Side-chain replacements in a nanobody against a Nocardioides sigma 54 modulation protein

The starting design was a nanobody (VHH) modelled with all three CDRs against a helical surface of the sigma 54 modulation protein / S30EA ribosomal protein from Nocardioides. All structures and binding outcomes here were computed, and none was checked by experiment.

Target sequence: MKVQVNTDTNVDVHEARSDEITAEIAQSLARFEDRVTRVEVHLGNESAGRPTGDDFRCLIEARPAGMDPIAVTHHAATLTDALSGATDRIEARLTSTFERKEGHESRDTIRGH

Starting nanobody: QVQLQESGGGLVQAGGSLRLSCAASGGTFRIRAMGWFRQAPGKEREFVAASRLASGSTYYADSVRGRFTISRDNAKNTVYLEMNSLKPEDTAVYYCAAQRGILGDVENEANVDFWGQGTQVTVSS

The two are predicted to dock like this:
Amino acid sequence: MKVQVNTDTNVDVHEARSDEITAEIAQSLARFEDRVTRVEVHLGNESAGRPTGDDFRCLIEARPAGMDPIAVTHHAATLTDALSGATDRIEARLTSTFERKEGHESRDTIRGH
Amino acid sequence: QVQLQESGGGLVQAGGSLRLSCAASGGTFRIRAMGWFRQAPGKEREFVAASRLASGSTYYADSVRGRFTISRDNAKNTVYLEMNSLKPEDTAVYYCAAQRGILGDVENEANVDFWGQGTQVTVSS
Repeated sequence: MKVQVNTDTNVDVHEARSDEITAEIAQSLARFEDRVTRVEVHLGNESAGRPTGDDFRCLIEARPAGMDPIAVTHHAATLTDALSGATDRIEARLTSTFERKEGHESRDTIRGH
Repeated sequence: QVQLQESGGGLVQAGGSLRLSCAASGGTFRIRAMGWFRQAPGKEREFVAASRLASGSTYYADSVRGRFTISRDNAKNTVYLEMNSLKPEDTAVYYCAAQRGILGDVENEANVDFWGQGTQVTVSS
């Protein structure tokens, strides 16, 4: 699994912070390592210079092997909350996607409710 | 739901050493940082040390830097605090703390999601 972090021009994330974000995303999605080839993280700030609440945006795109990309977006007042929220959403989306695929292949069983 | 189990507290003479452990278990919540706060009688609880579990980055309060070392064992979901050159002012209840947030401020108690019950460290003169 390769993790790439991209920032809009109005978000200042230096290399050491980008490496920490990469490590956190990779660990959070580690259980999907065999099924997801690439994860892209895009960080933005919609109210540059003037805080108005949910100013930070985090978009995460995951590329499951042999499947269409899956993307989620989360807005929050801090970078930490935007990252955390988007990470939780992509994890939930990947879980649902893989359970639906497995459920299709073994329809006669109830899976993880 | 997440449970933090501390161990290693006790009584030690000034200049001595102790090693605290904190193991996380239970629940399905991902823990992203673990560390220690302490509270002396009549004082507010204060930050001691923390580690980010993914990156291994470490953070220390000024009062303990150079004397205390935090380390982690991710396979055991455990952090350790090696306390050397202990002083009477290090006497406190030490609380293990865990955070779920990505890259949260480790020194801010408001970011702590789970607390241990605390272990007493007493440094005699």

Numbering is sequential along each chain, without an antibody scheme. In CDR1, R30 and R32 hydrogen-bonded to the target's S28, and R30 also formed a salt bridge with its E91. In CDR2, A54 rested against the target's A23, E24 and Q27, while S57 hydrogen-bonded to its E20. In CDR3, I102 lay among the target's E24, L83, S84 and T87, with backbone hydrogen bonds to its T80 and S84, and L103 covered its R17, E20, I21 and E24.

Every replacement was made in the nanobody, on the best design so far, called the reference.

Design 1. R32T/I102V made the modelled interaction much weaker. In the reference, R32 had hydrogen-bonded to the target's S28 and I102 had nestled against its L83 and T87. Both new side chains were shorter and may have lacked the reach, but the variant could not be placed reliably, and neither replacement could be singled out.

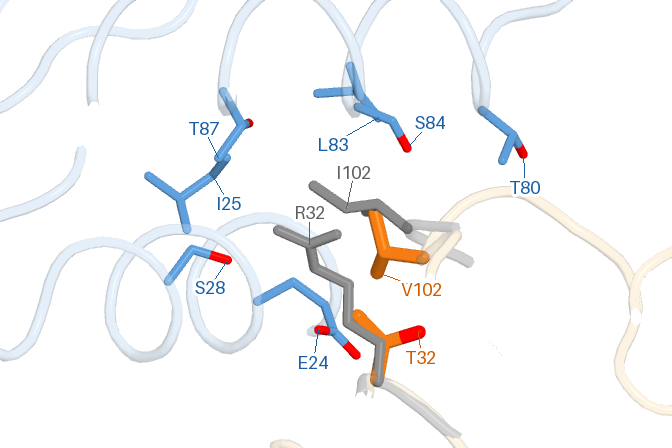
R32T/I102V overlaid on the reference pose near target E24, S28, L83 and T87, with old side chains gray, new ones orange and target residues blue. Each close-up shows one of several predicted models, with close polar atoms joined by dashes; the text counts only contacts that most of the models share.

Design 2. With F29R/A54V, predicted affinity rose. F29 had made no lasting contact, whereas R29 formed a salt bridge with the target's E91, despite lying near the like-charged target R31. V54 met the same target residues as alanine had (A23, E24 and Q27), perhaps more snugly. The binder's R30 gained a salt bridge to target D88 but lay less closely against target S28, and S57 lost its bond to target E20. Better charge pairing was a plausible cause, though the replacements were not separated. This became the reference.

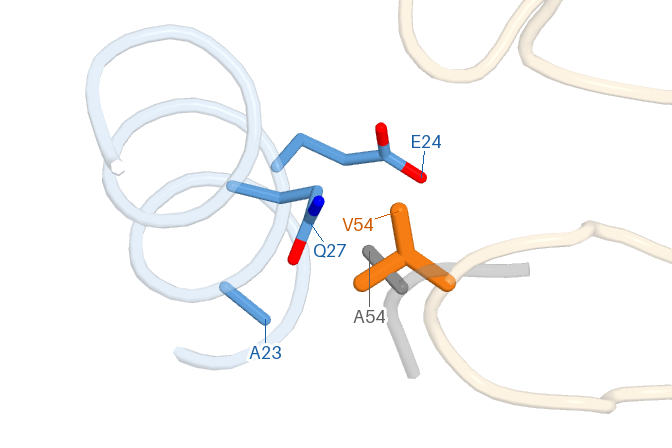
A54V beside the target's A23, E24 and Q27.

Design 3. L103N was predicted to boost binding. Leucine had put a hydrocarbon side chain among the target's charged R17, E20 and E24. Asparagine stayed against target R17 and I21, added hydrogen bonds to R17 and E20, and bonded to E24 through its backbone. An amide can both donate and accept hydrogen bonds, which probably suited these opposite charges. Target E20 also gained a salt bridge from the binder's R52 and hydrogen bonds from S57 and Y59, while I102 lost contact with target E24. N103 was carried forward.

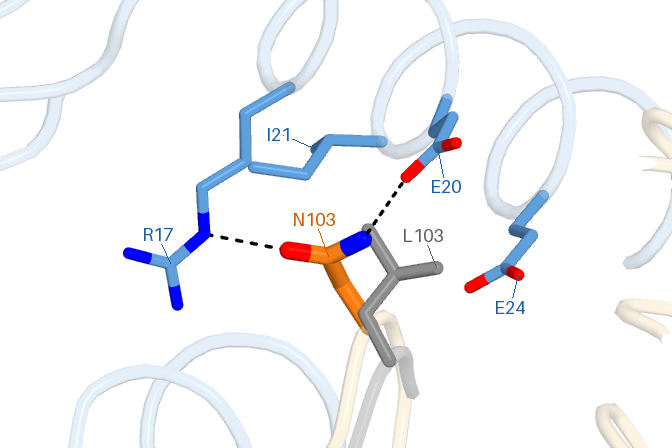
L103N among the target's R17, E20, I21 and E24.

Design 4. R52H was expected to hurt badly. R52 had lain along the target's E20 and formed a salt bridge with it, and with histidine no dependable binding position emerged. Histidine is shorter and mostly uncharged at neutral pH, so it probably could not stand in for that pairing.

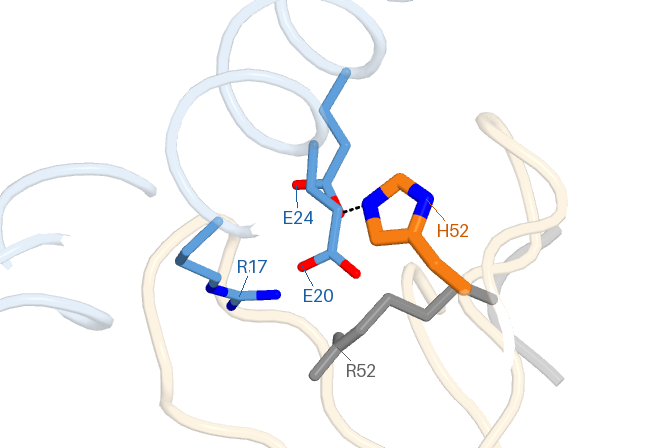
R52H with the target's R17, E20 and E24.

Design 5. Predicted affinity fell steeply with R30N/I102T. R30 had paired with the target's D88 and E91, and I102 had sat against its L83, S84 and T87. The replacements removed a positive charge from an acidic patch and put a hydroxyl beside a leucine. Either could have been costly, and the resulting complex was too uncertain to say which.

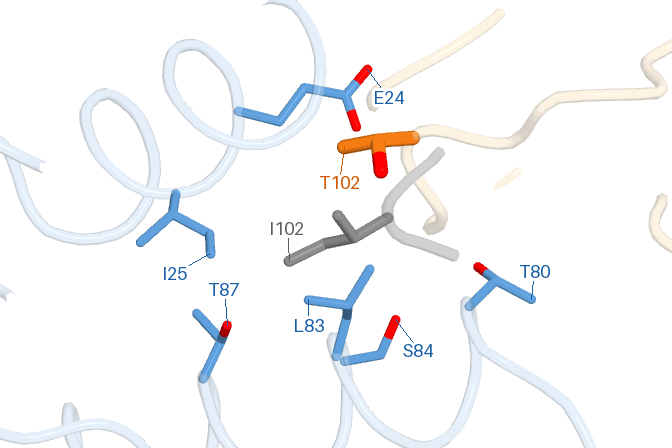
I102T superimposed on the reference pose, near the target's L83, S84 and T87.

Design 6. The modelled interaction got stronger with R32L/S55Y. L32 kept arginine's contact with the target's E24 but gave up the hydrogen bond to its S28. S55 had only grazed target E20, whereas Y55 lay across target D19 and E20. The binder's R52 added a salt bridge to target E24, I102 reached target I25, and the G104 backbone bonded to target T80, although S57 let go of target E20. The broad ring and a closer overall fit may both have contributed. This became the new reference.

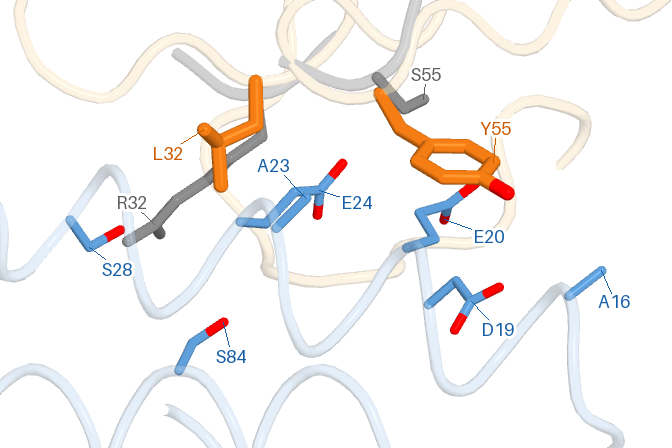
R32L/S55Y with the target's D19, E20, E24 and S28.

Design 7. R29G/N103L was predicted to diminish binding greatly. Glycine lost the salt bridge to the target's E91. Leucine touched target R17, E20 and I21 and made backbone bonds to E24 and T80, but could not reproduce asparagine's side-chain hydrogen bonds. The binder's R52 also parted from target E20, and G104 from target T80. This agreed with the preference for asparagine in design 3, though losing R29 may have mattered too.

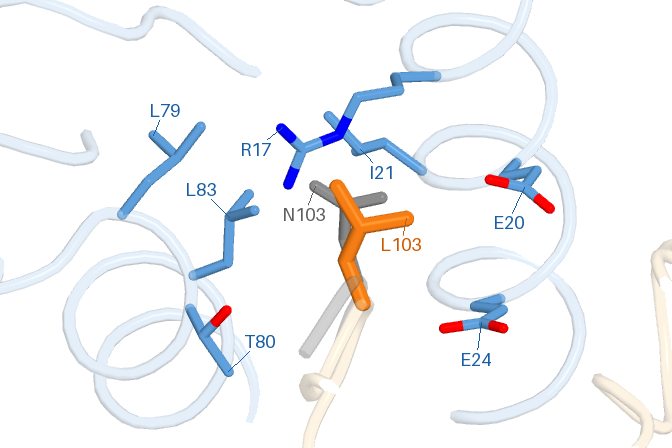
N103L near the target's R17, E20, I21, E24 and T80.

Design 8. I102Q sent predicted affinity sharply down. Isoleucine had fitted against the target's I25, L83 and T87, with its backbone bonded to target T80 and S84. The glutamine variant found no convincing position on the target. A flexible polar side chain probably made a poor match for this largely hydrophobic spot.

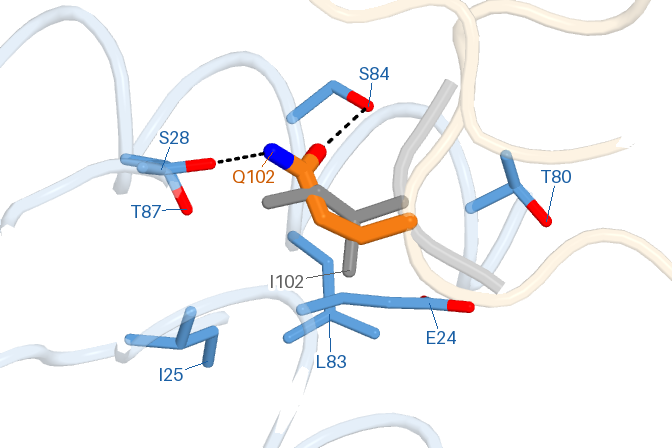
I102Q among the target's I25, T80, L83, S84 and T87.

Design 9. R30G left the modelled interaction far weaker. Arginine had leaned on the target's S28 and formed salt bridges with its D88 and E91, and without it the complex could not be modelled reliably. Glycine removed the charge and may also have loosened the loop. The neighbouring R29 evidently could not compensate.

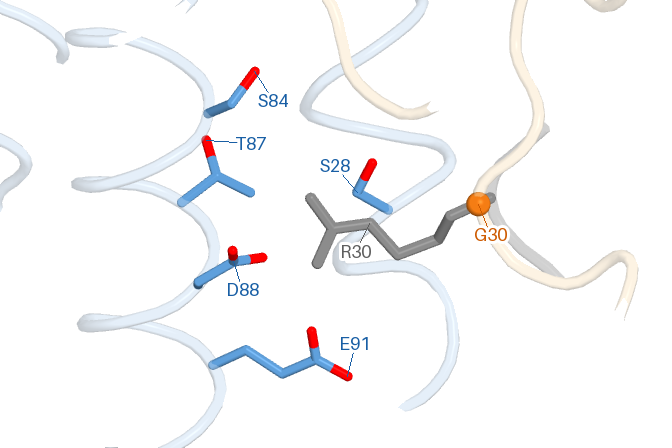
R30G laid over the reference pose, beside the target's S28, D88 and E91.

Design 10. G104Y was expected to hurt a great deal. Glycine had offered just a backbone bond to the target's T80. Tyrosine kept it, added one to target R17, and lay against target V13, R17 and L79. However, the binder's I102 lost its backbone bond to target T80, and N103 no longer rested against target R17. The ring may have disturbed CDR3, but with small gains elsewhere as well, the contacts did not explain so large a fall.

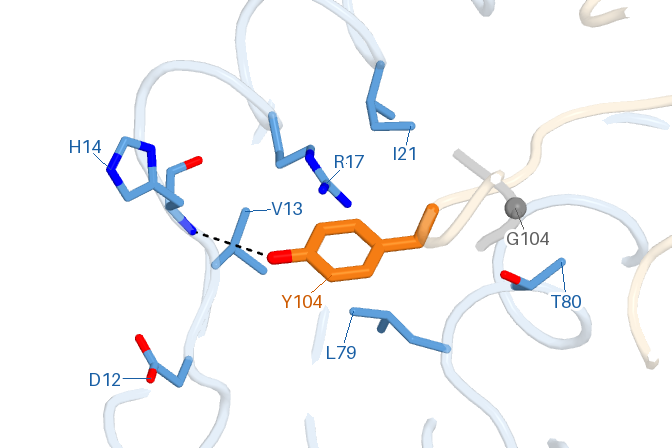
G104Y near the target's V13, R17, L79 and T80.

Design 11. For R30N/R52K, predicted affinity fell a long way, and no trustworthy pose remained. R30 had paired with the target's D88 and E91, and R52 with its E20 and E24. Lysine kept the charge, though not arginine's broad guanidinium group. Since losing R30 had been enough in design 9, this said little about lysine itself.

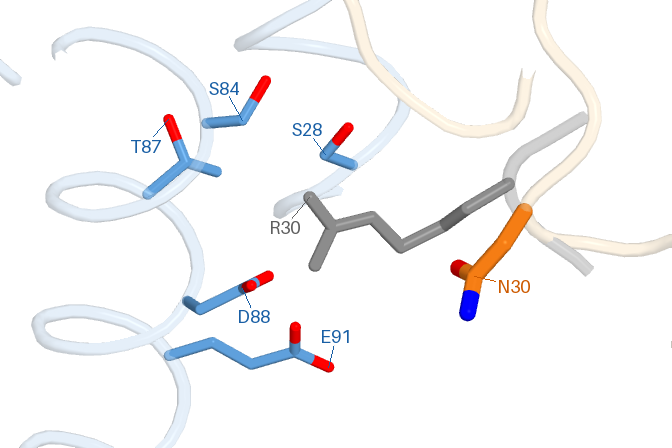
R30N overlaid on the reference pose, with the target's S28, D88 and E91.

Design 12. L32S was predicted to diminish binding severely. Leucine had pressed against the target's E24, which serine hardly reached. The binder's R52 lost its salt bridge to that glutamate and N103 eased away from target R17, despite new contacts from Y55, S57 and I102. Bulk at position 32 may have helped hold target E24 where R52 could pair with it.

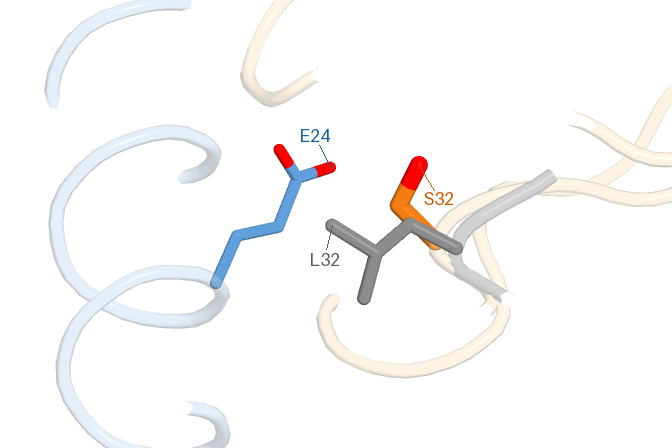
L32S next to the target's E24.

Design 13. The modelled interaction became much weaker with L32T/Y59K. L32 had been in contact with the target's E24, and Y59 had hydrogen-bonded to its E20. Lysine might seem a natural partner for glutamate, but the variant had no reliable placement. Threonine may have been too small, as serine seemed to be, so the effect of K59 remained unknown.

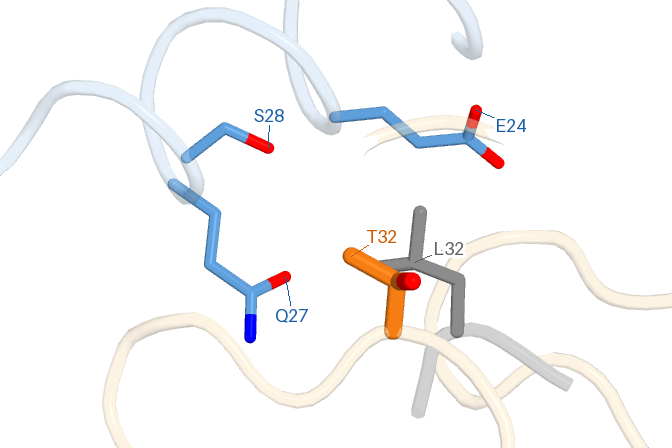
L32T with the target's E24, Q27 and S28.

Design 14. L32R/G101N brought a large fall in predicted affinity. In place of leucine's simple contact, R32 formed a salt bridge with the target's E24 and a hydrogen bond to its S28. N101 rested on target T80, which glycine had only brushed. Meanwhile the binder's R29 lost its salt bridge to target E91, I102 lost its backbone bond to target T80, and R52 came close to the like-charged target R17. The new contacts seemed to come at the expense of existing ones, though which replacement was responsible was unclear.

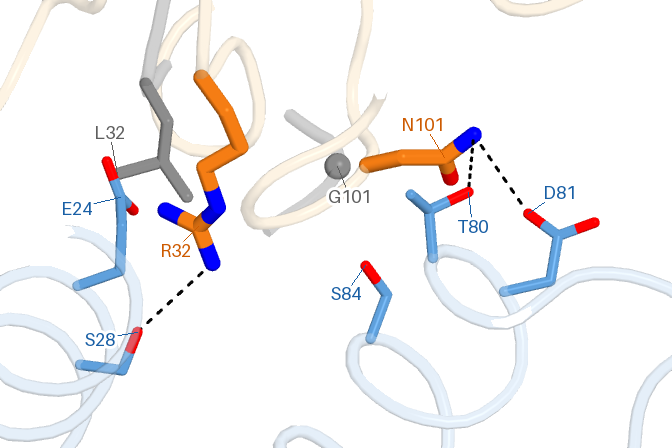
L32R/G101N near the target's E24, S28, T80 and S84.

Design 15. R29H/R52Y was expected to hurt considerably. R29 had paired with the target's E91, and R52 with its E20 and E24. Mostly neutral rings replaced both charges, and the model no longer settled on a credible complex. Going by design 4, the loss of R52 could have sufficed.

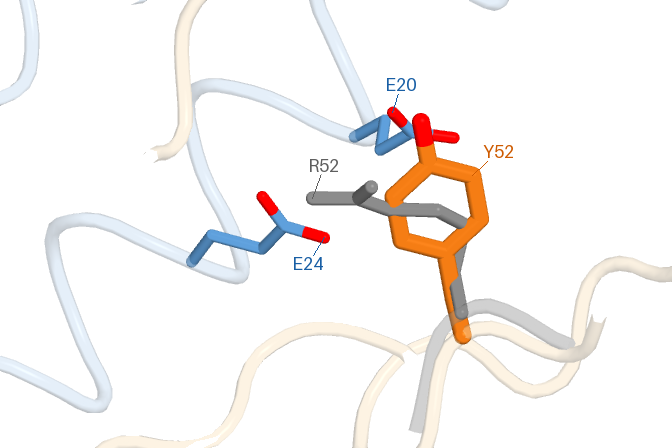
R52Y superimposed on the reference pose, beside the target's E20 and E24.

Design 16. Predicted affinity dropped heavily with R52I/S57P, leaving the pose uncertain. Isoleucine could not replace arginine's salt bridges to the target's E20 and E24. S57 had only skimmed target E20, but proline may have strained the CDR2 backbone. The result again pointed toward arginine at position 52, without isolating it.

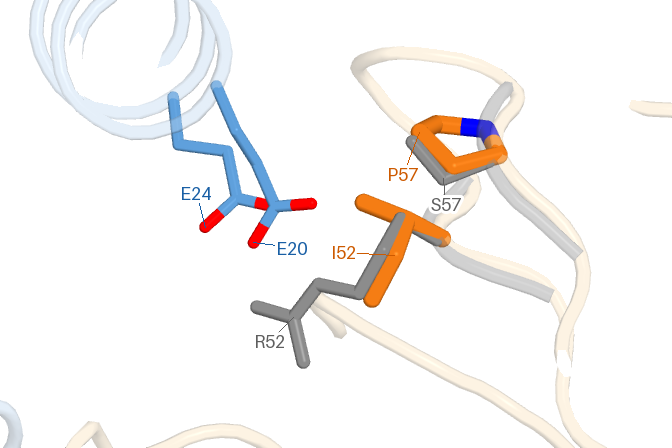
R52I/S57P laid over the reference pose, with the target's E20 and E24.

Design 17. I102L/G104T weakened the modelled interaction greatly. L102 kept isoleucine's contacts with the target's I25, L83 and T87 and its backbone bonds, and also touched target E24 and S84. At position 104, the backbone bond moved from target T80 to target R17. The binder's N103 lost its hydrogen bond to target E20 while gaining a backbone bond to target T80. The contacts explained little here, although design 10 suggested that replacing G104 could be costly in itself.

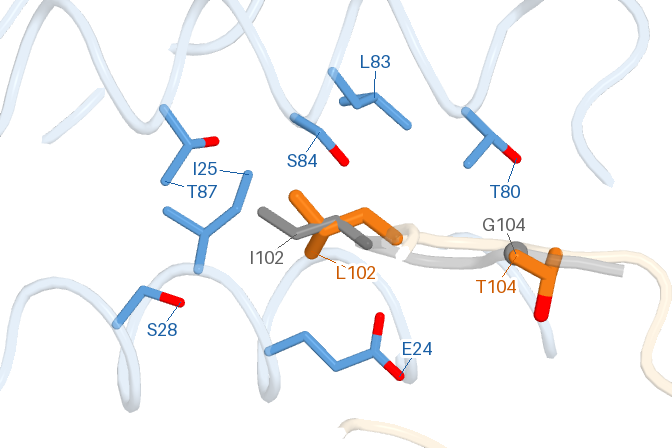
I102L/G104T with the target's E24, I25, T80, L83 and T87.

Design 18. R30L was predicted to diminish binding drastically, and the variant could not be positioned with any certainty. Leucine restored much of the bulk that glycine lacked, but could not form arginine's salt bridges with the target's D88 and E91. Together with the glycine and asparagine variants, this suggested that the site needed a long, positively charged side chain.

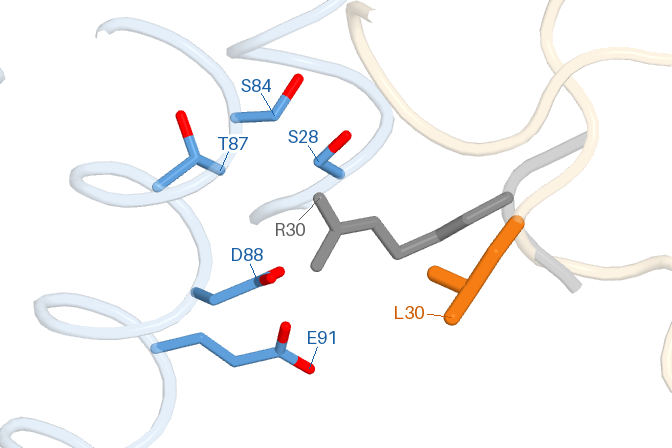
R30L overlaid on the reference pose, near the target's S28, D88 and E91.

The best overall was design 6, which carried F29R/R32L/A54V/S55Y/L103N. Its predicted binding was far stronger than that of the start, and its interface was modelled with confidence.

Final nanobody: QVQLQESGGGLVQAGGSLRLSCAASGGTRRILAMGWFRQAPGKEREFVAASRLVYGSTYYADSVRGRFTISRDNAKNTVYLEMNSLKPEDTAVYYCAAQRGINGDVENEANVDFWGQGTQVTVSS

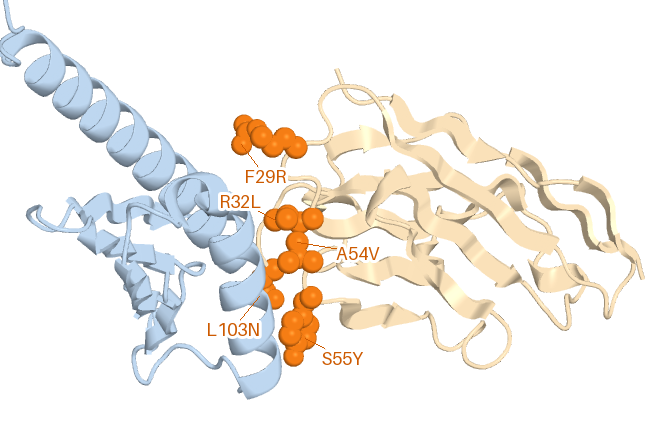
The whole final complex, with the target pale blue, the binder pale orange and side chains that differ from the start as orange spheres.

For this target, the predictions favored arginines facing the acidic patches: the binder's R30 against target D88 and E91, and R52 against target E20 and E24. R29 added a salt bridge to target E91, though it was never tested alone. In CDR3 they favored hydrophobic I102 against target I25, L83 and T87, a hydrogen-bonding N103 beside target R17 and E20, and glycine at 104, with backbone bonds holding the loop to target E24, T80 and S84.

Around this core, they favored the bulk of L32 against target E24. V54 against target A23, E24 and Q27, Y55 across target D19 and E20, and Y59 bonded to target E20 completed the interface, with less evidence for each individually.

The predictions argued against removing the charge at binder position 30 or 52, shrinking 32, making 102 polar, returning 103 to leucine or enlarging 104. Extra contacts alone were a poor guide, since several designs that gained them lost existing hydrogen bonds or salt bridges and were predicted to bind far more weakly.